# Substitutions in a nanobody designed against a bacterial HPt domain

The starting design is a 118-residue nanobody (VHH), modelled against the side of a helix in a bacterial HPt domain-containing protein. All structures and rankings here are computational predictions of binding, not laboratory measurements.

Target sequence: MNFKESAENLGLEEDEYLELIDLFVEVGKTDLDKLQSGIDDENAEEVAKAAHSLKGASGNLGLMEFFQIAKKIEEKGRNGQLEGTAEATRALKERLKAVAEFSRSA

Starting nanobody sequence: QVKLEESGGGLVQAGGSLRLSCAASGRTFSIRFMGWFRQTPGKERELVAAILWRTGATHYADSVKGRFTISRDNAKSTVYLQMNSLKPEDTAVYYCAAKVPRSDSHYWGPGTQVTVSS

Here is the predicted structure of the unmutated complex.
């Protein structure tokens, strides 16, 4: 992750980008909880919806590893194919923690 | 070293309005965002609305979009939550929060009860 480069690519000061990152972390916790609930309930529509939100937010911030994982989960949810989504969601939780840690260190 | 003081909670009939206030003091120039969370018994705190400190951009939970408005008064370091068209489902303790750099956790206010009767 290179927050300074990402901020420059978006035409933002680093402080402005970090505000968006901190909000992303907060909103992302909520969306990951919804995603996990959808998986637990075997609700593919809920899985796709939560993953879509995570994909959009991460893509707008240039968080491309997060984006690619979220995109995959969204596609699986839209197809009703939830195998592997629990593992992918765990990976997203780990990456959200890493984003939060990078923001804290900045 | 940010202190948050909330006000404005109370009892209101469904369809009514309330305005919550949160005054921030201390090192407020370091705030990344301020916002409102709410919590019902047995559930985790839920983000309701946030306002980014530098950009002024706002975010709302889907359940409150179009009914709640977050705003701030820069001169007073105060954030407001205007809550219109209140529903019984909005009943909760509302907490003001501030996110600052280099912290895992938010600064939190003590919370204010909002009760919406049918």
């Amino acid at each position: 992750m290179n927050f300074k480069e990402s901020a420059e690519n978006l035409g933002l000061e680093e402080d402005e980008y970090l505000e968006l990152i901190d909000l992303f972390v907060e909103v992302g916790k909520t969306d990951l909880d919804k995603l996990q609930s959808g998986i637990d309930d075997e609700n593919a529509e809920e899985v796709a919806k939560a993953a879509h939100s995570l994909k959009g937010a991460s893509g707008n911030l240039g968080l491309m590893e997060f984006f690619q994982i979220a995109k995959k989960i969204e596609e699986k949810g839209r197809n009703g194919q939830l195998e592997g989504t629990a593992e992918a969601t765990r990976a997203l939780k780990e990456r959200l923690k890493a984003v939060a840690e990078f923001s804290r260190s900045a | 070293q940010v202190k948050l003081e909330e006000s404005g909670g109370g009892l209101v009939q469904a369809g009514g309005s309330l305005r919550l206030s949160c005054a921030a003091s201390g090192r407020t120039f370091s705030i990344r965002f301020m916002g409102w969370f709410r919590q019902t018994p047995g559930k985790e705190r839920e983000l309701v609305a946030a306002i980014l400190w530098r950009t002024g951009a706002t975010h709302y939970a889907d359940s409150v979009k179009g009914r709640f408005t977050i705003s701030r008064d820069n001169a007073k370091s105060t954030v407001y939550l205007q809550m219109n068209s209140l529903k019984p489902e909005d009943t909760a303790v509302y907490y003001c929060a501030a996110k600052v750099p280099r912290s895992d956790s938010h600064y939190w206010g003590p919370g204010t009860q909002v009760t919406v009767s049918s």

Numbering runs sequentially along each chain rather than following an antibody scheme. The target helix presents acidic D15, E16, E19, D22 and E26 alongside hydrophobic L18, L20, L23 and V27. From the binder's CDR1, R32 lies against target L18, E19 and D22, forming a salt bridge to D22 and a hydrogen bond to target S103, while F33 covers D22, L23 and E26. In CDR2, L52, R54, T55 and H59 spread along the helix from E16 to V27, and framework F37 meets E26.

The binder's CDR3 reaches both this helix, through K99 and H106, and the target's C-terminal end, through R102 and D104. Each trial makes one substitution in the binder and is compared with the reference, the best design so far.

## CDR contacts with the acidic helix and the C-terminal end

Trial 1 makes R54F in CDR2, and the variant ranks far lower than the starting design. Like the arginine, the phenylalanine rests on target E19 and hydrogen bonds to it through the backbone, although binder R32 no longer packs against D22. The likely cost is the exchange of a flexible, positive side chain for a neutral ring in acidic surroundings.

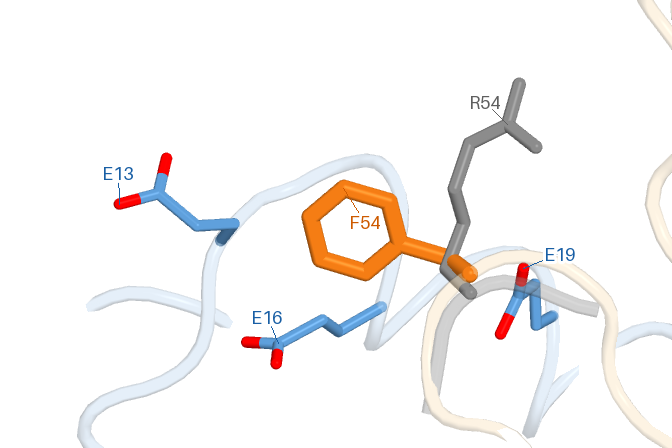
R54F beside target E13, E16 and E19, with the old side chain in gray, the new one in orange and target residues in blue. The close-ups each come from a single predicted structure, whose polar contacts are dashed; the text counts only contacts that most of the models share.

S103P, in the binder's CDR3, also ranks far lower in trial 2. Both serine and proline only graze target R104, but neighboring binder D104 loses its packing and salt bridge with that arginine, and binder T55 loses its backbone hydrogen bond to E19. Proline restricts the backbone, so it may distort the loop and shift the wider interface.

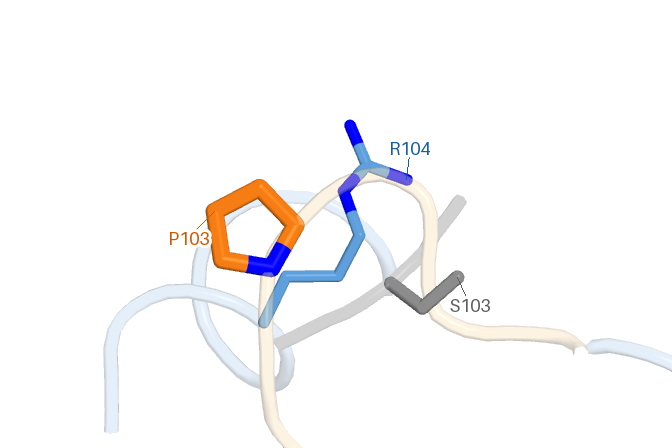
The binder substitution S103P near target R104.

Trial 3 places R32M in CDR1 and ranks far below the reference. The arginine combines packing on target L18, E19 and D22 with a salt bridge to D22 and a hydrogen bond to target S103. The variant has no reliable pose, so its contacts cannot be read, but methionine lacks the charged tip that these polar interactions require.

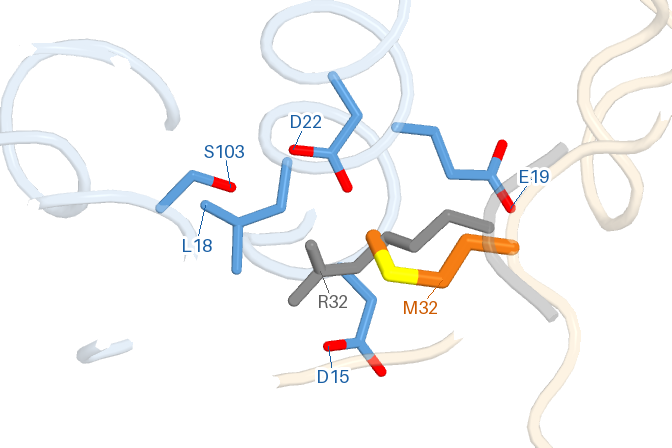
R32M laid onto the earlier design's pose, with target D15, L18, E19, D22 and S103.

With R102K in CDR3, trial 4 leaves the ranking essentially unchanged. Lysine makes the same hydrogen bond as arginine to the backbone of target A106, suggesting that either long, positive donor can serve. The reference keeps its arginine.

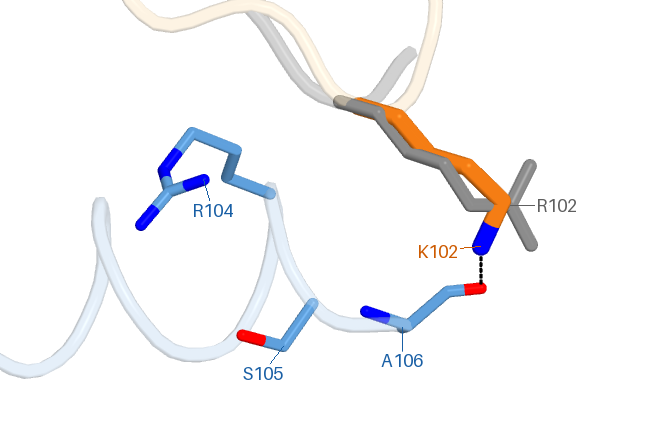
R102K next to target R104, S105 and A106.

In trial 5, the CDR2 substitution L52I ranks far lower. Leucine nestles against target E19, L20 and L23, whereas the isoleucine variant cannot be placed with confidence. The two side chains share size and hydrophobicity, so shape is the probable cause: isoleucine branches closer to the backbone and may fit this patch poorly.

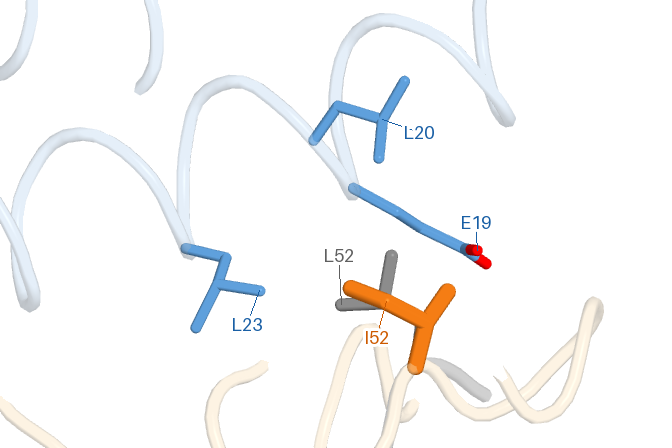
L52I with target E19, L20 and L23.

Trial 6 tests R54K, which ranks about level with the reference. Lysine retains the backbone hydrogen bond to target E19, moves its packing from E19 to D15 and E16, and forms a salt bridge with D15. Elsewhere, binder R102 loses its hydrogen bond to A106. Taken with R54F, this suggests that a flexible, positive side chain matters more than its exact partner. The substitution is not retained.

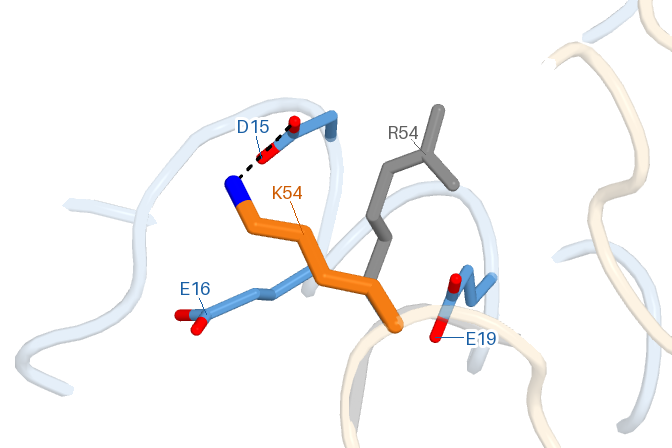
R54K beside target D15, E16 and E19.

K99E reverses a charge in CDR3, and trial 7 ranks far lower. The lysine lies against target D22, while the glutamate variant yields no dependable pose. Repulsion between the new carboxylate and the acidic helix is a plausible explanation. The starting design remains the reference.

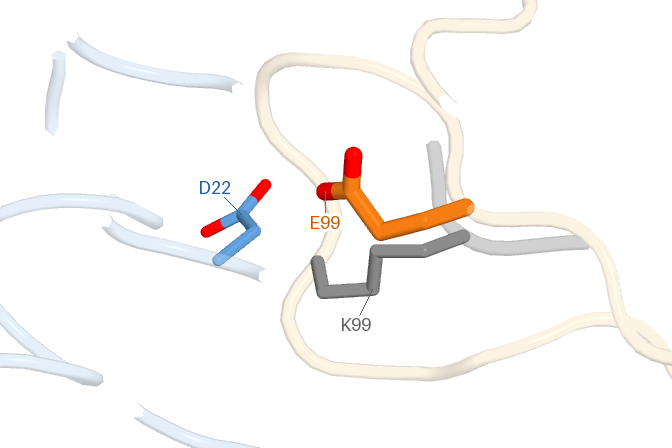
K99E laid onto the earlier design's pose, near target D22.

## CDR1 and CDR2 around target E19 and D22

Trial 8 introduces I31T in CDR1 and ranks higher, making this variant the new reference. Neither isoleucine nor threonine has more than a glancing contact with target E19, but binder W53 gains a backbone hydrogen bond to it. The smaller, more polar residue may help the neighboring loops settle, though its own contacts do not explain the gain.

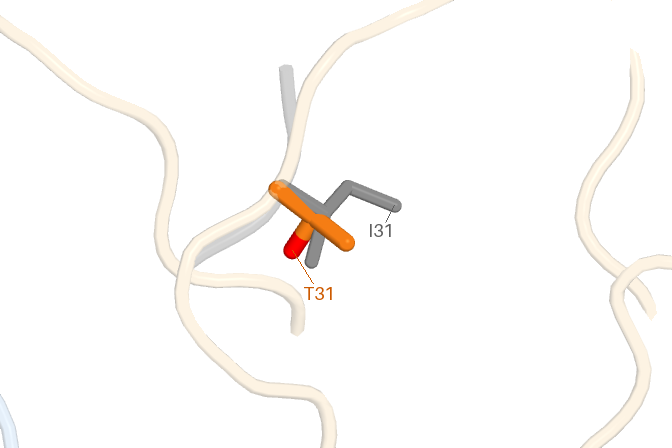
I31T, with no target residue close enough to be drawn.

Adding F33Y in CDR1 ranks higher in trial 9, and it is carried forward with I31T. Tyrosine keeps the phenylalanine's packing on target D22 and L23 but leaves E26, which also loses its hydrogen bond from binder H106. Meanwhile, binder K99 gains a salt bridge to D22 and binder R102 comes to rest on target R104. No hydrogen bond to the target appears for the new hydroxyl, so the benefit may come from this rearrangement of CDR3 contacts.

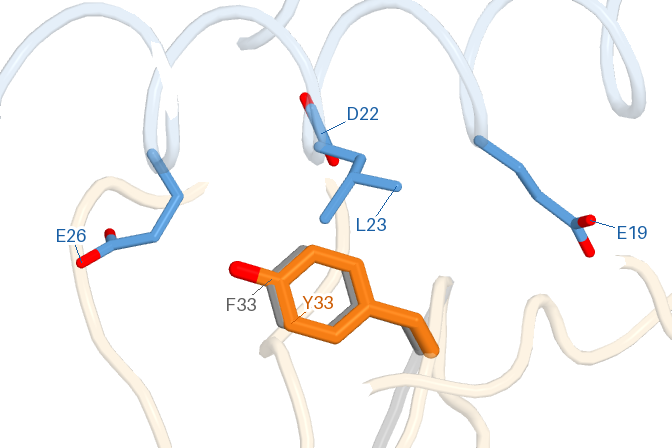
F33Y with target E19, D22, L23 and E26.

The R32Y variant of trial 10 ranks far lower than this new reference. Tyrosine still covers target L18, E19 and D22, but makes neither the salt bridge to D22 nor the hydrogen bond to target S103. The backbone bonds from binder W53 and T55 to E19 also disappear. As with methionine, a neutral side chain seems unable to replace the arginine, even when the packing survives.

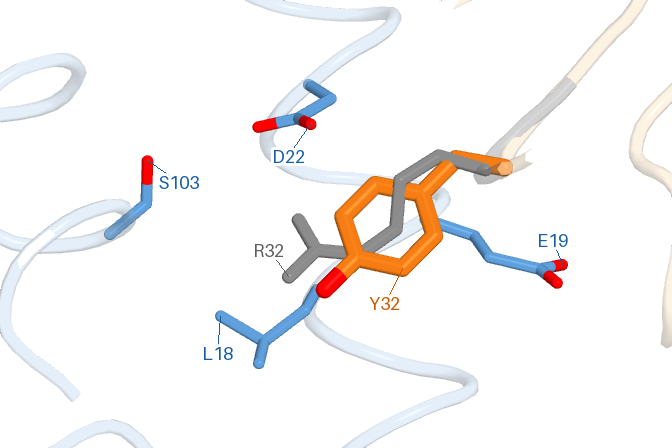
R32Y against target L18, E19, D22 and S103.

Trial 11, T55S in CDR2, makes no appreciable difference to the ranking and is not kept. Threonine leans on target E16 and forms a backbone hydrogen bond to E19, whereas serine merely brushes E19. The threonine's contacts therefore appear to contribute little.

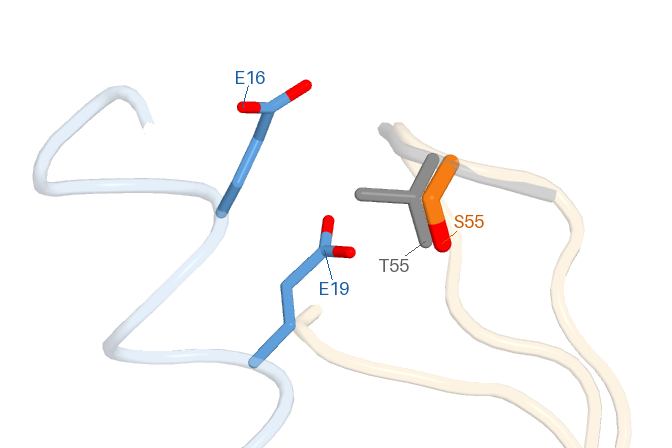
T55S near target E16 and E19.

Y33M ranks far lower in trial 12. Methionine touches target D22 and L23, as tyrosine does, and also reaches E26, while binder T55 and H106 gain hydrogen bonds to E19 and E26, respectively. However, binder R32 stops packing on D22, R54 stops packing on E19, and W53 loses its backbone bond to E19. A rigid aromatic ring may support the surrounding contacts in a way that a flexible chain cannot.

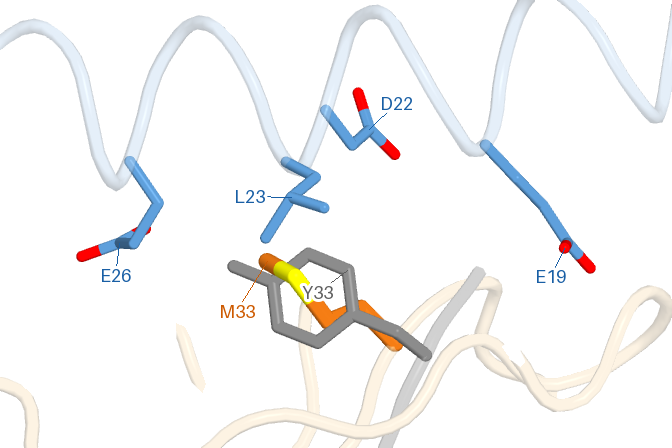
Y33M with target E19, D22, L23 and E26.

Removing that side chain with Y33G, in trial 13, likewise ranks far lower. Glycine has no persistent contact with the target, leaving D22 and L23 without the ring. Binder T55 gains a hydrogen bond to E19, but R32 loses both its packing on D22 and its bond to target S103. This strengthens the inference that the ring both covers the helix and helps position the adjacent arginine.

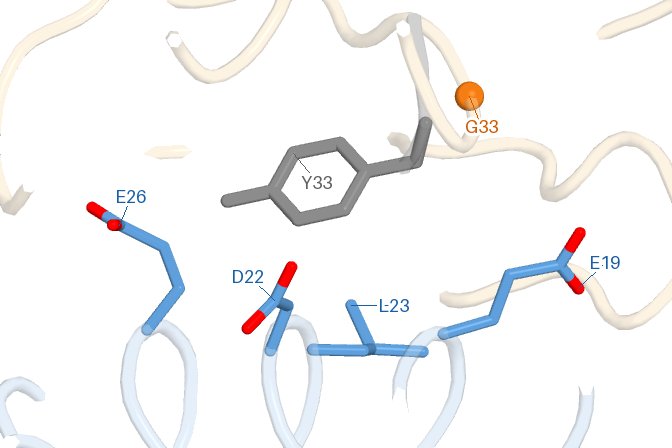
Y33G facing target E19, D22, L23 and E26.

## CDR3 at target R104, and CDR1 and CDR2 along the helix

In trial 14, R102L in CDR3 ranks lower. The reference arginine lies along target R104 and hydrogen bonds to the backbone of A106, while leucine only skims R104. Since lysine was tolerated here, the loss probably reflects the need for a long side chain with a positive, hydrogen-donating tip.

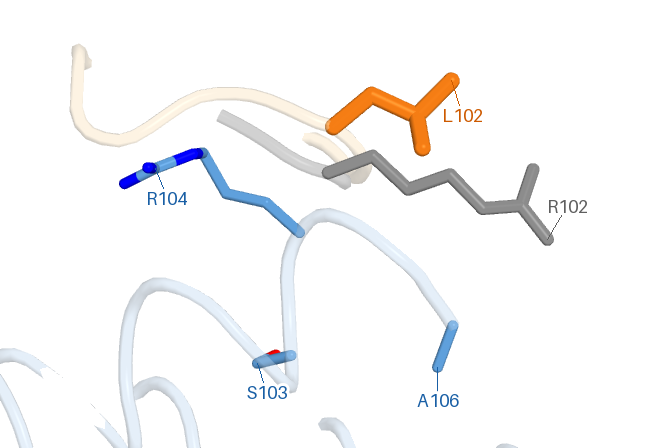
R102L beside target S103, R104 and A106.

Trial 15 makes R32F and ranks far lower. No trustworthy pose emerges to compare with the arginine's contacts around target D22 and S103. Phenylalanine, methionine and tyrosine all supply bulk without charge, and their shared outcome points to the arginine's charged group as the important feature.

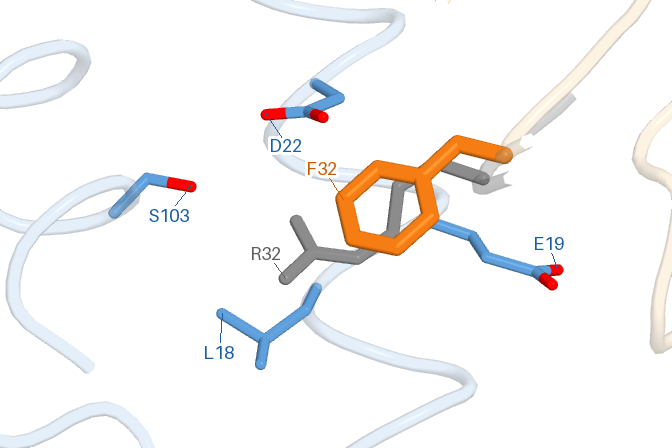
R32F with target L18, E19, D22 and S103.

The binder's S103D, in trial 16, ranks roughly equal to the reference and is set aside. Aspartate, like serine, has only marginal contact with target R104 and forms no salt bridge to it, although binder R54 gains one with target E13. Tolerance of aspartate supports the idea that proline's penalty here arises from the backbone.

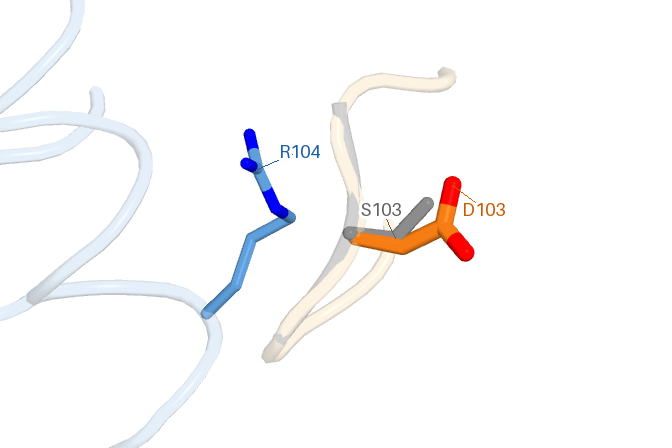
The binder substitution S103D close to target R104.

Trial 17 brings T55L into CDR2, which ranks higher and becomes the reference. Leucine preserves the threonine's packing on target E16 and its backbone hydrogen bond to E19, and extends to L20. The added hydrophobic contact probably explains the gain, and would fit the indifference to serine, since neither small residue reaches L20.

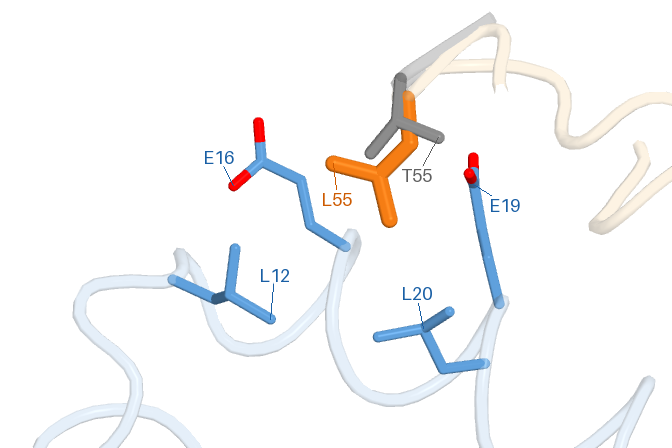
T55L among target L12, E16, E19 and L20.

With D104I in CDR3, trial 18 ranks about the same as the reference, so aspartate stays. Isoleucine still lies against target R104 but cannot form the aspartate's salt bridge, and binder R102 loses its packing on that arginine. The salt bridge appears dispensable, perhaps because nonpolar contact compensates for it.

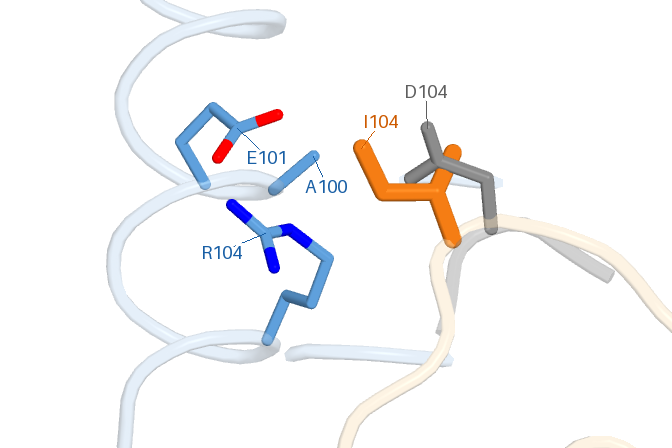
The binder substitution D104I with target A100, E101 and R104.

## What the target asks of a binder

The best design carries I31T, F33Y and T55L. It ranks far higher than the starting design, and its interface is predicted with confidence.

Final nanobody sequence: QVKLEESGGGLVQAGGSLRLSCAASGRTFSTRYMGWFRQTPGKERELVAAILWRLGATHYADSVKGRFTISRDNAKSTVYLQMNSLKPEDTAVYYCAAKVPRSDSHYWGPGTQVTVSS

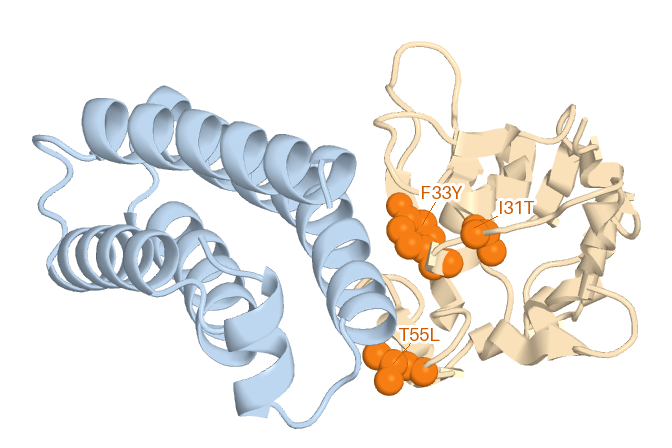
The final complex, with the target in pale blue, the binder in pale orange and side chains that differ from the start as orange spheres.

The predictions favor positive side chains facing the target's acidic helix. Binder R32 and K99 both form salt bridges with target D22 in the final model, and neither tolerates the replacements tried. Binder position 54 accepts arginine or lysine near target D15, E16 and E19, while the backbone of binder residues 53 to 55 hydrogen bonds to E19.

Beside these charges, the predictions favor well-fitted packing: leucines at binder positions 52 and 55 against target L20, and an aromatic ring at 33, preferably tyrosine, over D22 and L23. Threonine is preferred to isoleucine at 31, apparently for an indirect reason. Binder F37 and H59 also pack on the helix but are untested. At the target's C-terminal end, arginine or lysine suits binder position 102, while binder positions 103 and 104 allow some variation.

The changes the predictions disfavor are neutral replacements at binder positions 32, 54 and 102, an acid at 99, loss of the ring at 33, isoleucine at 52 and proline at 103.